# Editing a nanobody against a Streptomyces DUF4186 protein

The starting design was a 123-residue nanobody, modelled against helices and adjoining loops of a DUF4186 domain-containing protein from Streptomyces.

Target sequence: MEQDRLDAVLERIARIPFRAKFHLRPAEREYVALRGMVAVRRHARELIDSRLAPACPVRDGRQTPWGGHPVFRAQHATATCCRTCLQINHGIAKGRELSEQERERVVGLICLWIERECRAGPRRLPDPPATLF

Starting nanobody: DVQLVESGGGLVQPGGSLRLSCVASGFDIEWYLVGWVRQAPGKGLEWVSYILTPKIIEYADSVEGRFAISRDNAKNTLYLQMNRLKPEDTAVYYCAKEYFPLAGSNGVSASIAGQGTQVTVSS

The predicted pose of the binder on its target:
Amino acid sequence: MEQDRLDAVLERIARIPFRAKFHLRPAEREYVALRGMVAVRRHARELIDSRLAPACPVRDGRQTPWGGHPVFRAQHATATCCRTCLQINHGIAKGRELSEQERERVVGLICLWIERECRAGPRRLPDPPATLF
Amino acid sequence: DVQLVESGGGLVQPGGSLRLSCVASGFDIEWYLVGWVRQAPGKGLEWVSYILTPKIIEYADSVEGRFAISRDNAKNTLYLQMNRLKPEDTAVYYCAKEYFPLAGSNGVSASIAGQGTQVTVSS
């Protein structure tokens, strides 16, 4: 039941061209395989609590790196990367701290997206190597 | 541009301690996954430790309990405190941005930009 609601949200967000183009890079897939989803979920919760949940995050709009951790990529893919994205795409108002239920929902979306990416397998055209940063 | 400057290596006896430093420029160390990798003579890169937040810190099995990673965000500097050093710890140590440890101690995918700092543990 809760996963069905998250699935519907992911399908809606995936219709946005900018969001649809994000995929886990090979190194990010390996990270998930190494650490497992229990650890990745814990990392997502910590990152959301510290960087997204505050009423006025310090670097809102710039606080989520484009890569380096699977959660970062997922946040861009699910439009959970900043408070403006949460307001526009998820109906979560700016200016107040996220509730416990909102945090759980955001973490659930991130983790579901990551799980789907891992099941889908690697892309034929890999992302640029990390050394290009 | 991204720069990473390692220092603090040296020659120590087994059981000794060293503290490595890595000064970063071109990005804010607080917001990225950063860590330490090492390369022993004639071997590939080996993952040592990484930090993303004070609550997201990992160590390779071979160093857990002996090494401690930390950072000073105001100085944009990453540290590695190395205690109870062993000859097996002899390596060039590099700090890295966007560090992704793979299964086992020998797998690593990372952005390395510095020259590293030599650590030699010998009696």

All structures, and all judgments of whether binding rose, fell or held, were computed rather than measured. Numbering is sequential along each chain, and residues are the binder's unless marked as the target's.

Tyr50, Phe100 and Pro101 gathered around target Tyr31, while Leu52 rested against target Leu47, His69 and Phe72. Asp28 and Glu58 formed salt bridges with target Arg59 and Arg35, respectively.

## Val55 and Leu58

With valine in place of Lys55 and leucine in place of Glu58, predicted binding was far weaker than the starting design's. Lys55 had touched target Glu46, and Glu58 had paired with target Arg35. No reliable pose emerged, possibly because both complementary charges were gone.

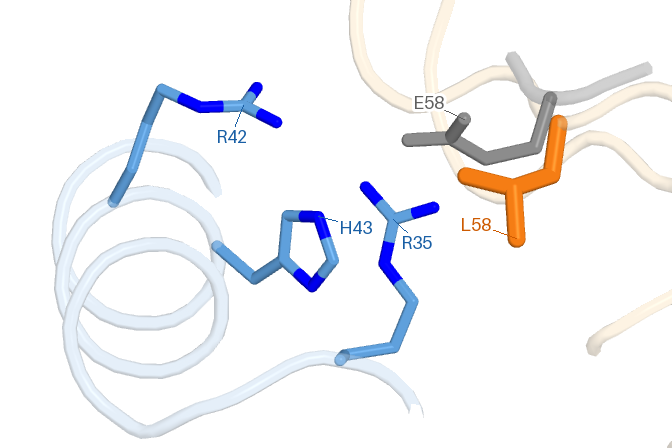
Leucine (orange) in place of Glu58 (gray), near target Arg35, Arg42 and His43 (blue). Dashes in these pictures mark polar contacts in a single prediction; the discussion ignores those that don't recur across predictions.

## Glu28, Tyr53 and Glu55

Once glutamate stood in place of Asp28, tyrosine in place of Thr53 and glutamate in place of Lys55, predicted binding became much weaker. The mutant could not be placed confidently. Asp28 had paired with target Arg59, while Thr53 and Lys55 had touched target Glu46, which Glu55 may have repelled.

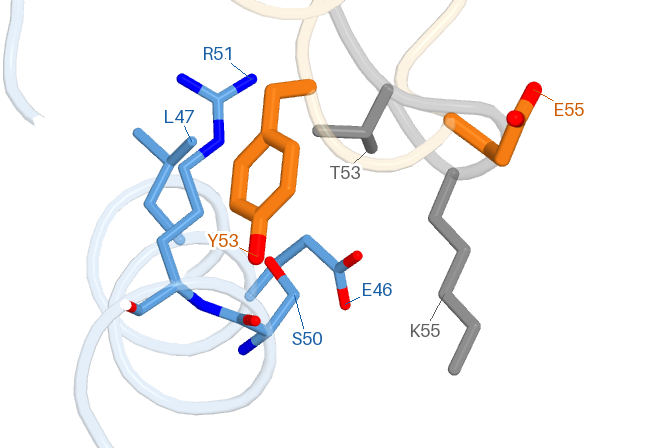
Tyr53 and Glu55 overlaid on the earlier pose, near target Glu46 and Arg51.

## Glu31 and Met98

By prediction, glutamate in place of Trp31 and methionine in place of Glu98 appeared to compromise binding severely. Trp31 had lain against target Arg51, Arg59 and Gln63, and Glu98 against target Gly68. Without a dependable new pose, the cause stayed unclear.

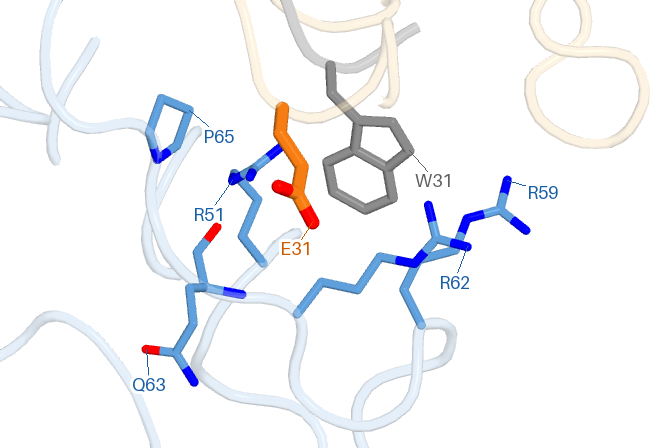
Glutamate in place of Trp31, near target Arg51, Arg59 and Arg62.

## Gln32, Leu100 and Thr110

With glutamine in place of Tyr32, leucine in place of Phe100 and threonine in place of Ala110, the nanobody was predicted to bind more tightly. All three edits were carried forward.

Gln32 still touched target Pro65, and position 110 still lacked a steady partner. The smaller Leu100 kept target Ala27, Glu28, Tyr31 and Gly68 but left target His69. Elsewhere, Thr53 gained a hydrogen bond to target Glu46, and Ala103 took over from Pro101 against target Leu34. The loops may have settled better, though no edit could be credited alone.

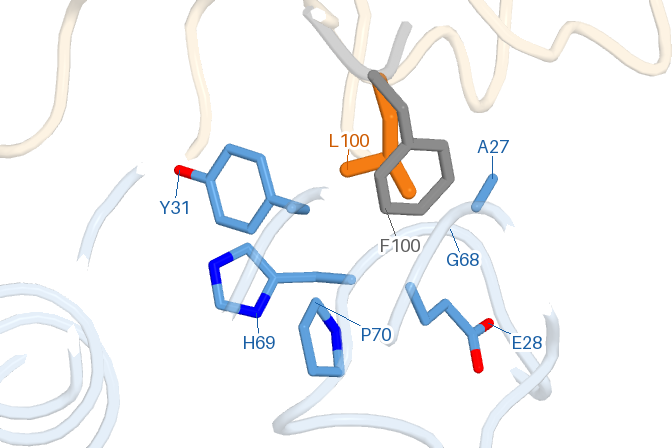
Leucine in place of Phe100, near target Glu28, Tyr31 and Gly68.

## Leu31, Asn56 and Ile102

The mutant with leucine in place of Trp31, asparagine in place of Ile56 and isoleucine in place of Leu102 performed far worse in prediction than the best design so far. Leu31 lost target Val58 and Gln63, Ile102 lost target Tyr31, and Asn56 traded packing against target His43 and Glu46 for a hydrogen bond to the latter. The pose shifted and Glu30, Leu52 and Thr53 lost hydrogen bonds, probably adding to the cost.

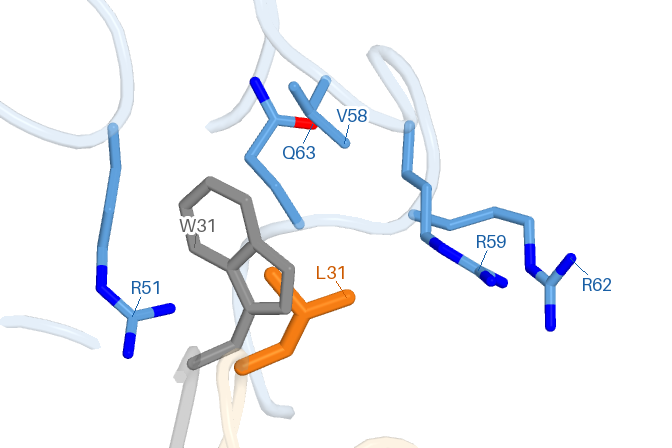
Leucine in place of Trp31, near target Arg51, Val58 and Arg59.

## Pro103 and Ser104

The mutant with proline in place of Ala103 and serine in place of Gly104 was predicted to engage the target more strongly, and became the best design so far. Ala103 had rested on target Leu34, which proline only grazed. Where glycine had lacked a partner, however, Ser104 hydrogen-bonded to target Glu30, as Asn106 now did too. A stiffer loop may have presented these donors to the carboxylate.

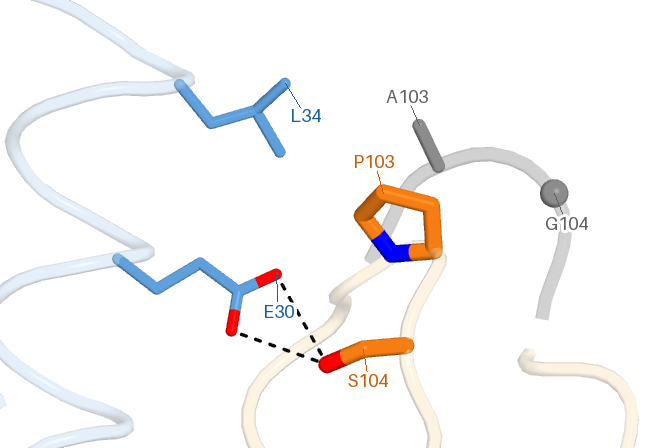
The Pro103 and Ser104 edits, near target Glu30 and Leu34.

## Tyr52 and Trp100

With tyrosine in place of Leu52 and tryptophan in place of Leu100, computed binding was far weaker than that of the best design so far. Leu52 had nestled against target Leu47, His69 and Phe72, and Leu100 beside target Tyr31. The larger rings may have crowded these sites, but no trustworthy pose emerged.

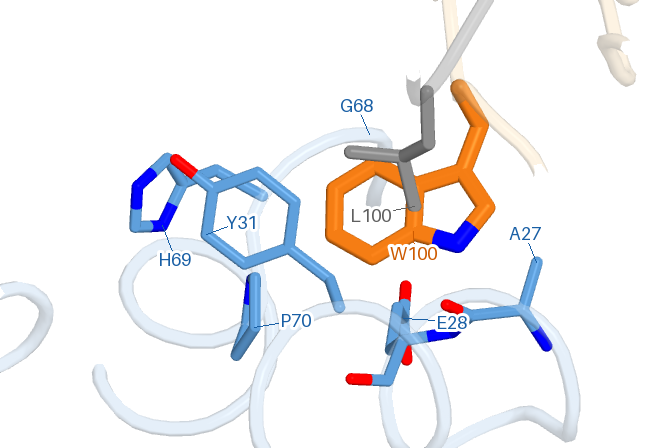
Tryptophan in place of Leu100, near target Tyr31, Gly68 and His69.

## Asp31, Ser54 and Gly106

Once aspartate stood in place of Trp31, serine in place of Pro54 and glycine in place of Asn106, predicted binding became much weaker. Asp31 exchanged tryptophan's packing and backbone hydrogen bond for salt bridges with target Arg51, Arg59 and Arg62. Position 54 remained without a steady contact. The bond from position 106 to target Glu30 vanished, as did Gln32's contact with target Pro65 and Leu52's backbone bond to target Arg51. These losses may have outweighed the new charge pairs.

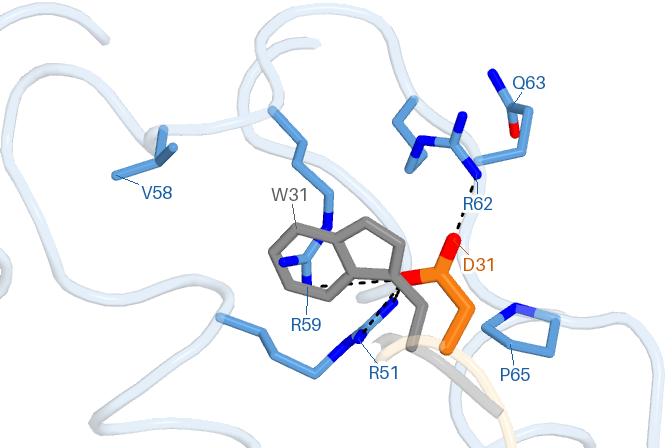
Aspartate in place of Trp31, near target Arg51, Arg59 and Arg62.

## Ser52, Val56 and Ile58

In the modelling, serine in place of Leu52, valine in place of Ile56 and isoleucine in place of Glu58 appeared to compromise binding greatly. Placement was uncertain. Smaller side chains probably covered target His43, Leu47 and Phe72 less well, and isoleucine could not keep the salt bridge to target Arg35.

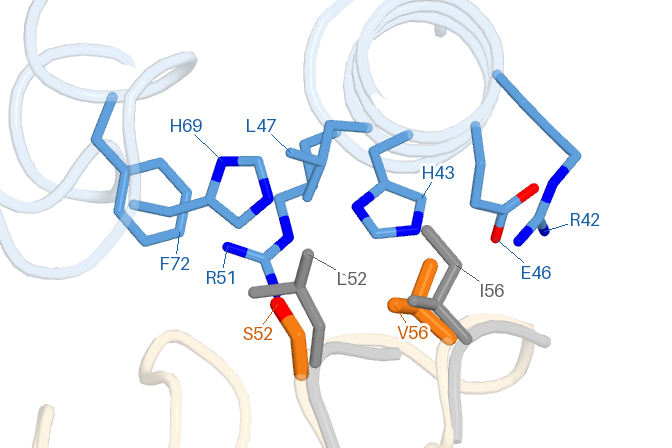
Ser52 and Val56 overlaid on the earlier pose, near target His43, Leu47 and Phe72.

## Val56 and Phe100

With valine in place of Ile56 and phenylalanine in place of Leu100, the nanobody was predicted to bind far more loosely. Val56 retained target His43 and Glu46, but Phe100 held none of leucine's contacts. Pro101 also left target Tyr31, and Asn106 left target Glu30. Phenylalanine had packed here in the starting design, so its fit seemed to depend on the surrounding sequence.

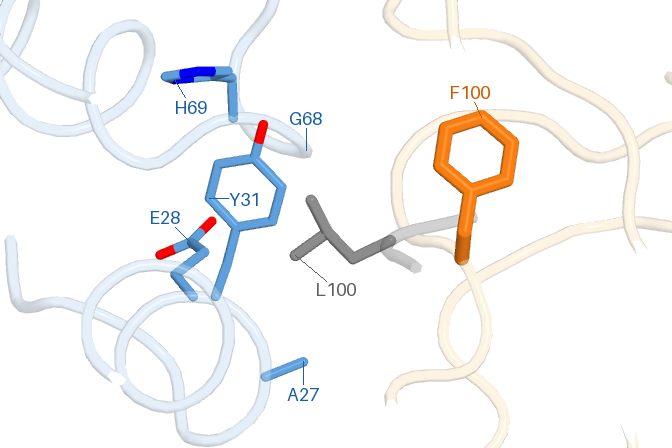
Phenylalanine in place of Leu100, near target Ala27, Glu28 and Tyr31.

## Tyr33, Arg55 and Gly100

The mutant with tyrosine in place of Leu33, arginine in place of Lys55 and glycine in place of Leu100 performed far worse computationally than the best design so far. The old residues had touched target His69, Glu46 and the Tyr31 patch, respectively. No convincing pose remained, perhaps partly because glycine left that patch uncovered.

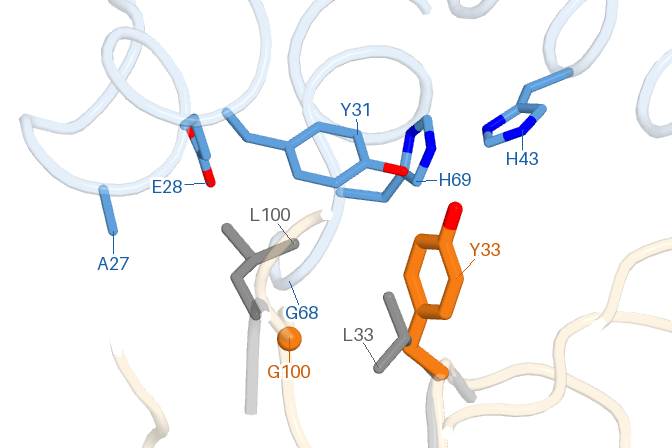
Gly100 and Tyr33 overlaid on the earlier pose, near target Tyr31 and His69.

## Asp31, Tyr32 and Ser102

The mutant with aspartate in place of Trp31, tyrosine in place of Gln32 and serine in place of Leu102 was predicted to engage the target more strongly than the best design so far. These edits were carried forward.

Asp31 kept the backbone hydrogen bond to target Arg51 and replaced tryptophan's packing with salt bridges to target Arg59 and Arg62. Tyr32 maintained contact with target Pro65. Ser102 traded packing against target Ala27, Glu30 and Tyr31 for a hydrogen bond to that glutamate. Elsewhere, Glu58 gained packing, while Leu33 left target His69 and Leu52 lost its backbone bond. Since Asp31 had also appeared in a much poorer mutant, the accompanying edits seemed to matter.

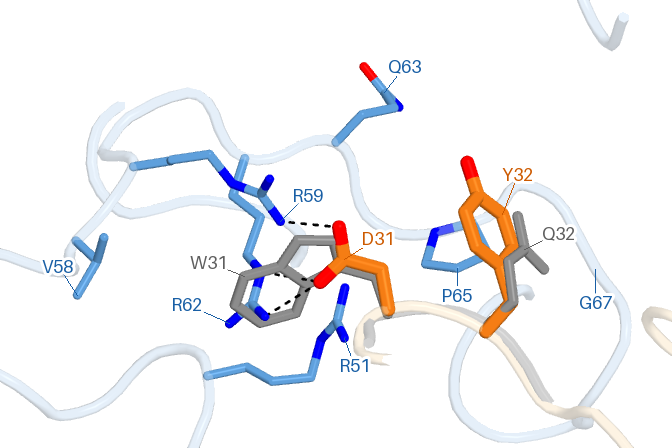
The Asp31 and Tyr32 edits, near target Arg59, Arg62 and Pro65.

## Tyr28, Val98 and Ala103

With tyrosine in place of Asp28, valine in place of Glu98 and alanine in place of Pro103, predicted binding was far weaker than that of the best design so far. Glu98 had touched target Gly68, while Pro103 had only brushed target Glu30. Removing Asp28's salt bridge to target Arg59 plausibly contributed, though the pose was unresolved.

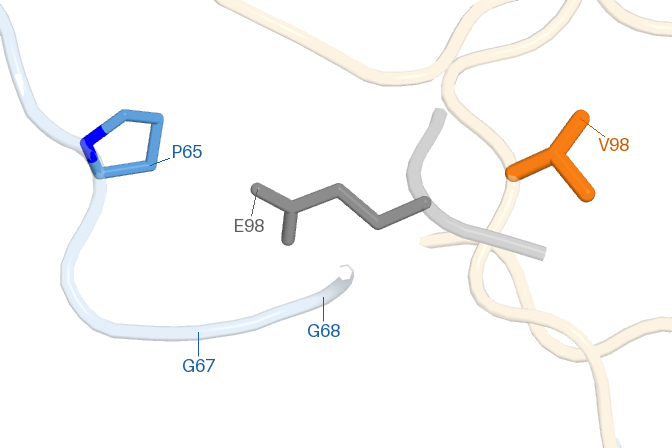
Valine in place of Glu98, near target Pro65, Gly67 and Gly68.

## Val53 and Asp102

Once valine stood in place of Thr53 and aspartate in place of Ser102, computed binding became much weaker. The old hydroxyls had hydrogen-bonded to target Glu46 and Glu30, respectively. Valine lacks that donor and aspartate may have repelled target Glu30, but no reliable pose confirmed either explanation.

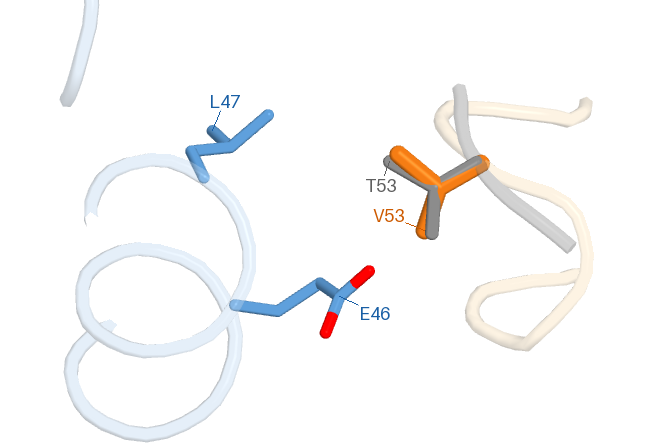
Val53 overlaid on the earlier pose, near target Glu46 and Leu47.

## Asn30, Gln56 and Glu101

By prediction, asparagine in place of Glu30, glutamine in place of Ile56 and glutamate in place of Pro101 appeared to compromise binding severely. The binder's Glu30 had only grazed target Arg51, whereas Ile56 had covered target His43, Glu46 and Leu47, and Pro101 had met target Tyr31. Polar replacements may have spoiled that packing, although placement was uncertain.

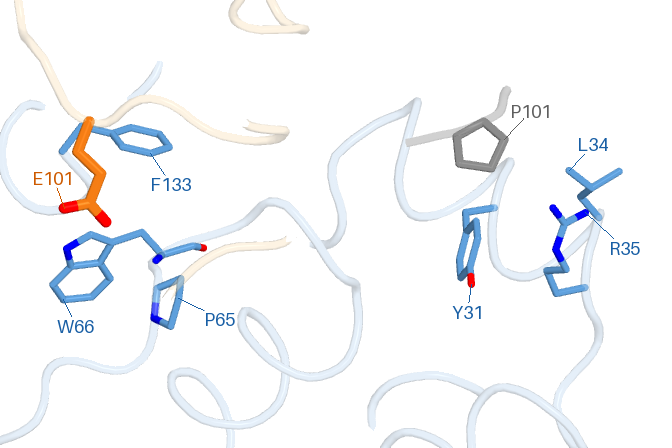
Glu101 overlaid on the earlier pose, near target Tyr31, Leu34 and Arg35.

## Thr98, Tyr100 and Asp110

With threonine in place of Glu98, tyrosine in place of Leu100 and aspartate in place of Thr110, the nanobody was predicted to bind far more loosely. Glu98 and Leu100 had both met target Gly68, and Thr110 had skimmed target Arg25. No credible pose emerged to explain the loss.

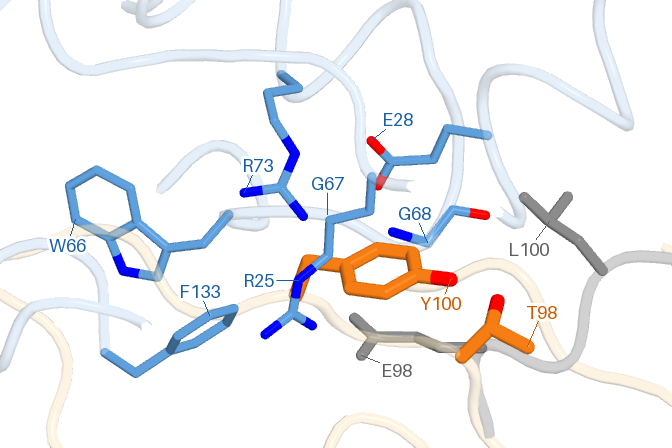
Tyr100 and Thr98 overlaid on the earlier pose, near target Glu28 and Gly68.

## The final design and what the target favored

The best design overall came from the Asp31, Tyr32 and Ser102 edits, and also carried Leu100, Pro103, Ser104 and Thr110. Its interface was confidently modelled, and its predicted binding was far better than the starting design's.

Final nanobody: DVQLVESGGGLVQPGGSLRLSCVASGFDIEDYLVGWVRQAPGKGLEWVSYILTPKIIEYADSVEGRFAISRDNAKNTLYLQMNRLKPEDTAVYYCAKEYLPSPSSNGVSTSIAGQGTQVTVSS

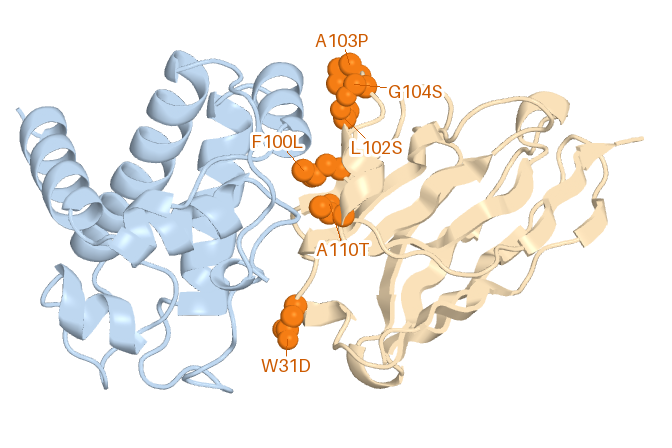
The final complex, with the target pale blue, the binder pale orange and side chains differing from the start as orange spheres.

The predictions favored aliphatic side chains at Leu52 and Ile56 against the target's Leu47 patch, with Tyr50, Leu100 and Pro101 around target Tyr31. Around this packing, they favored acids at 28, 31 and 58 facing target arginines, and hydroxyl donors at 53, 102 and 104 facing target Glu46 and Glu30.

They disfavored mutants that removed the acids at 58 or 98, put acids at 55 or 102 near target glutamates, made 52, 56 or 101 polar, or exchanged Leu100 for glycine or an aromatic residue. Because every mutant combined edits, these single-position preferences remained inferences.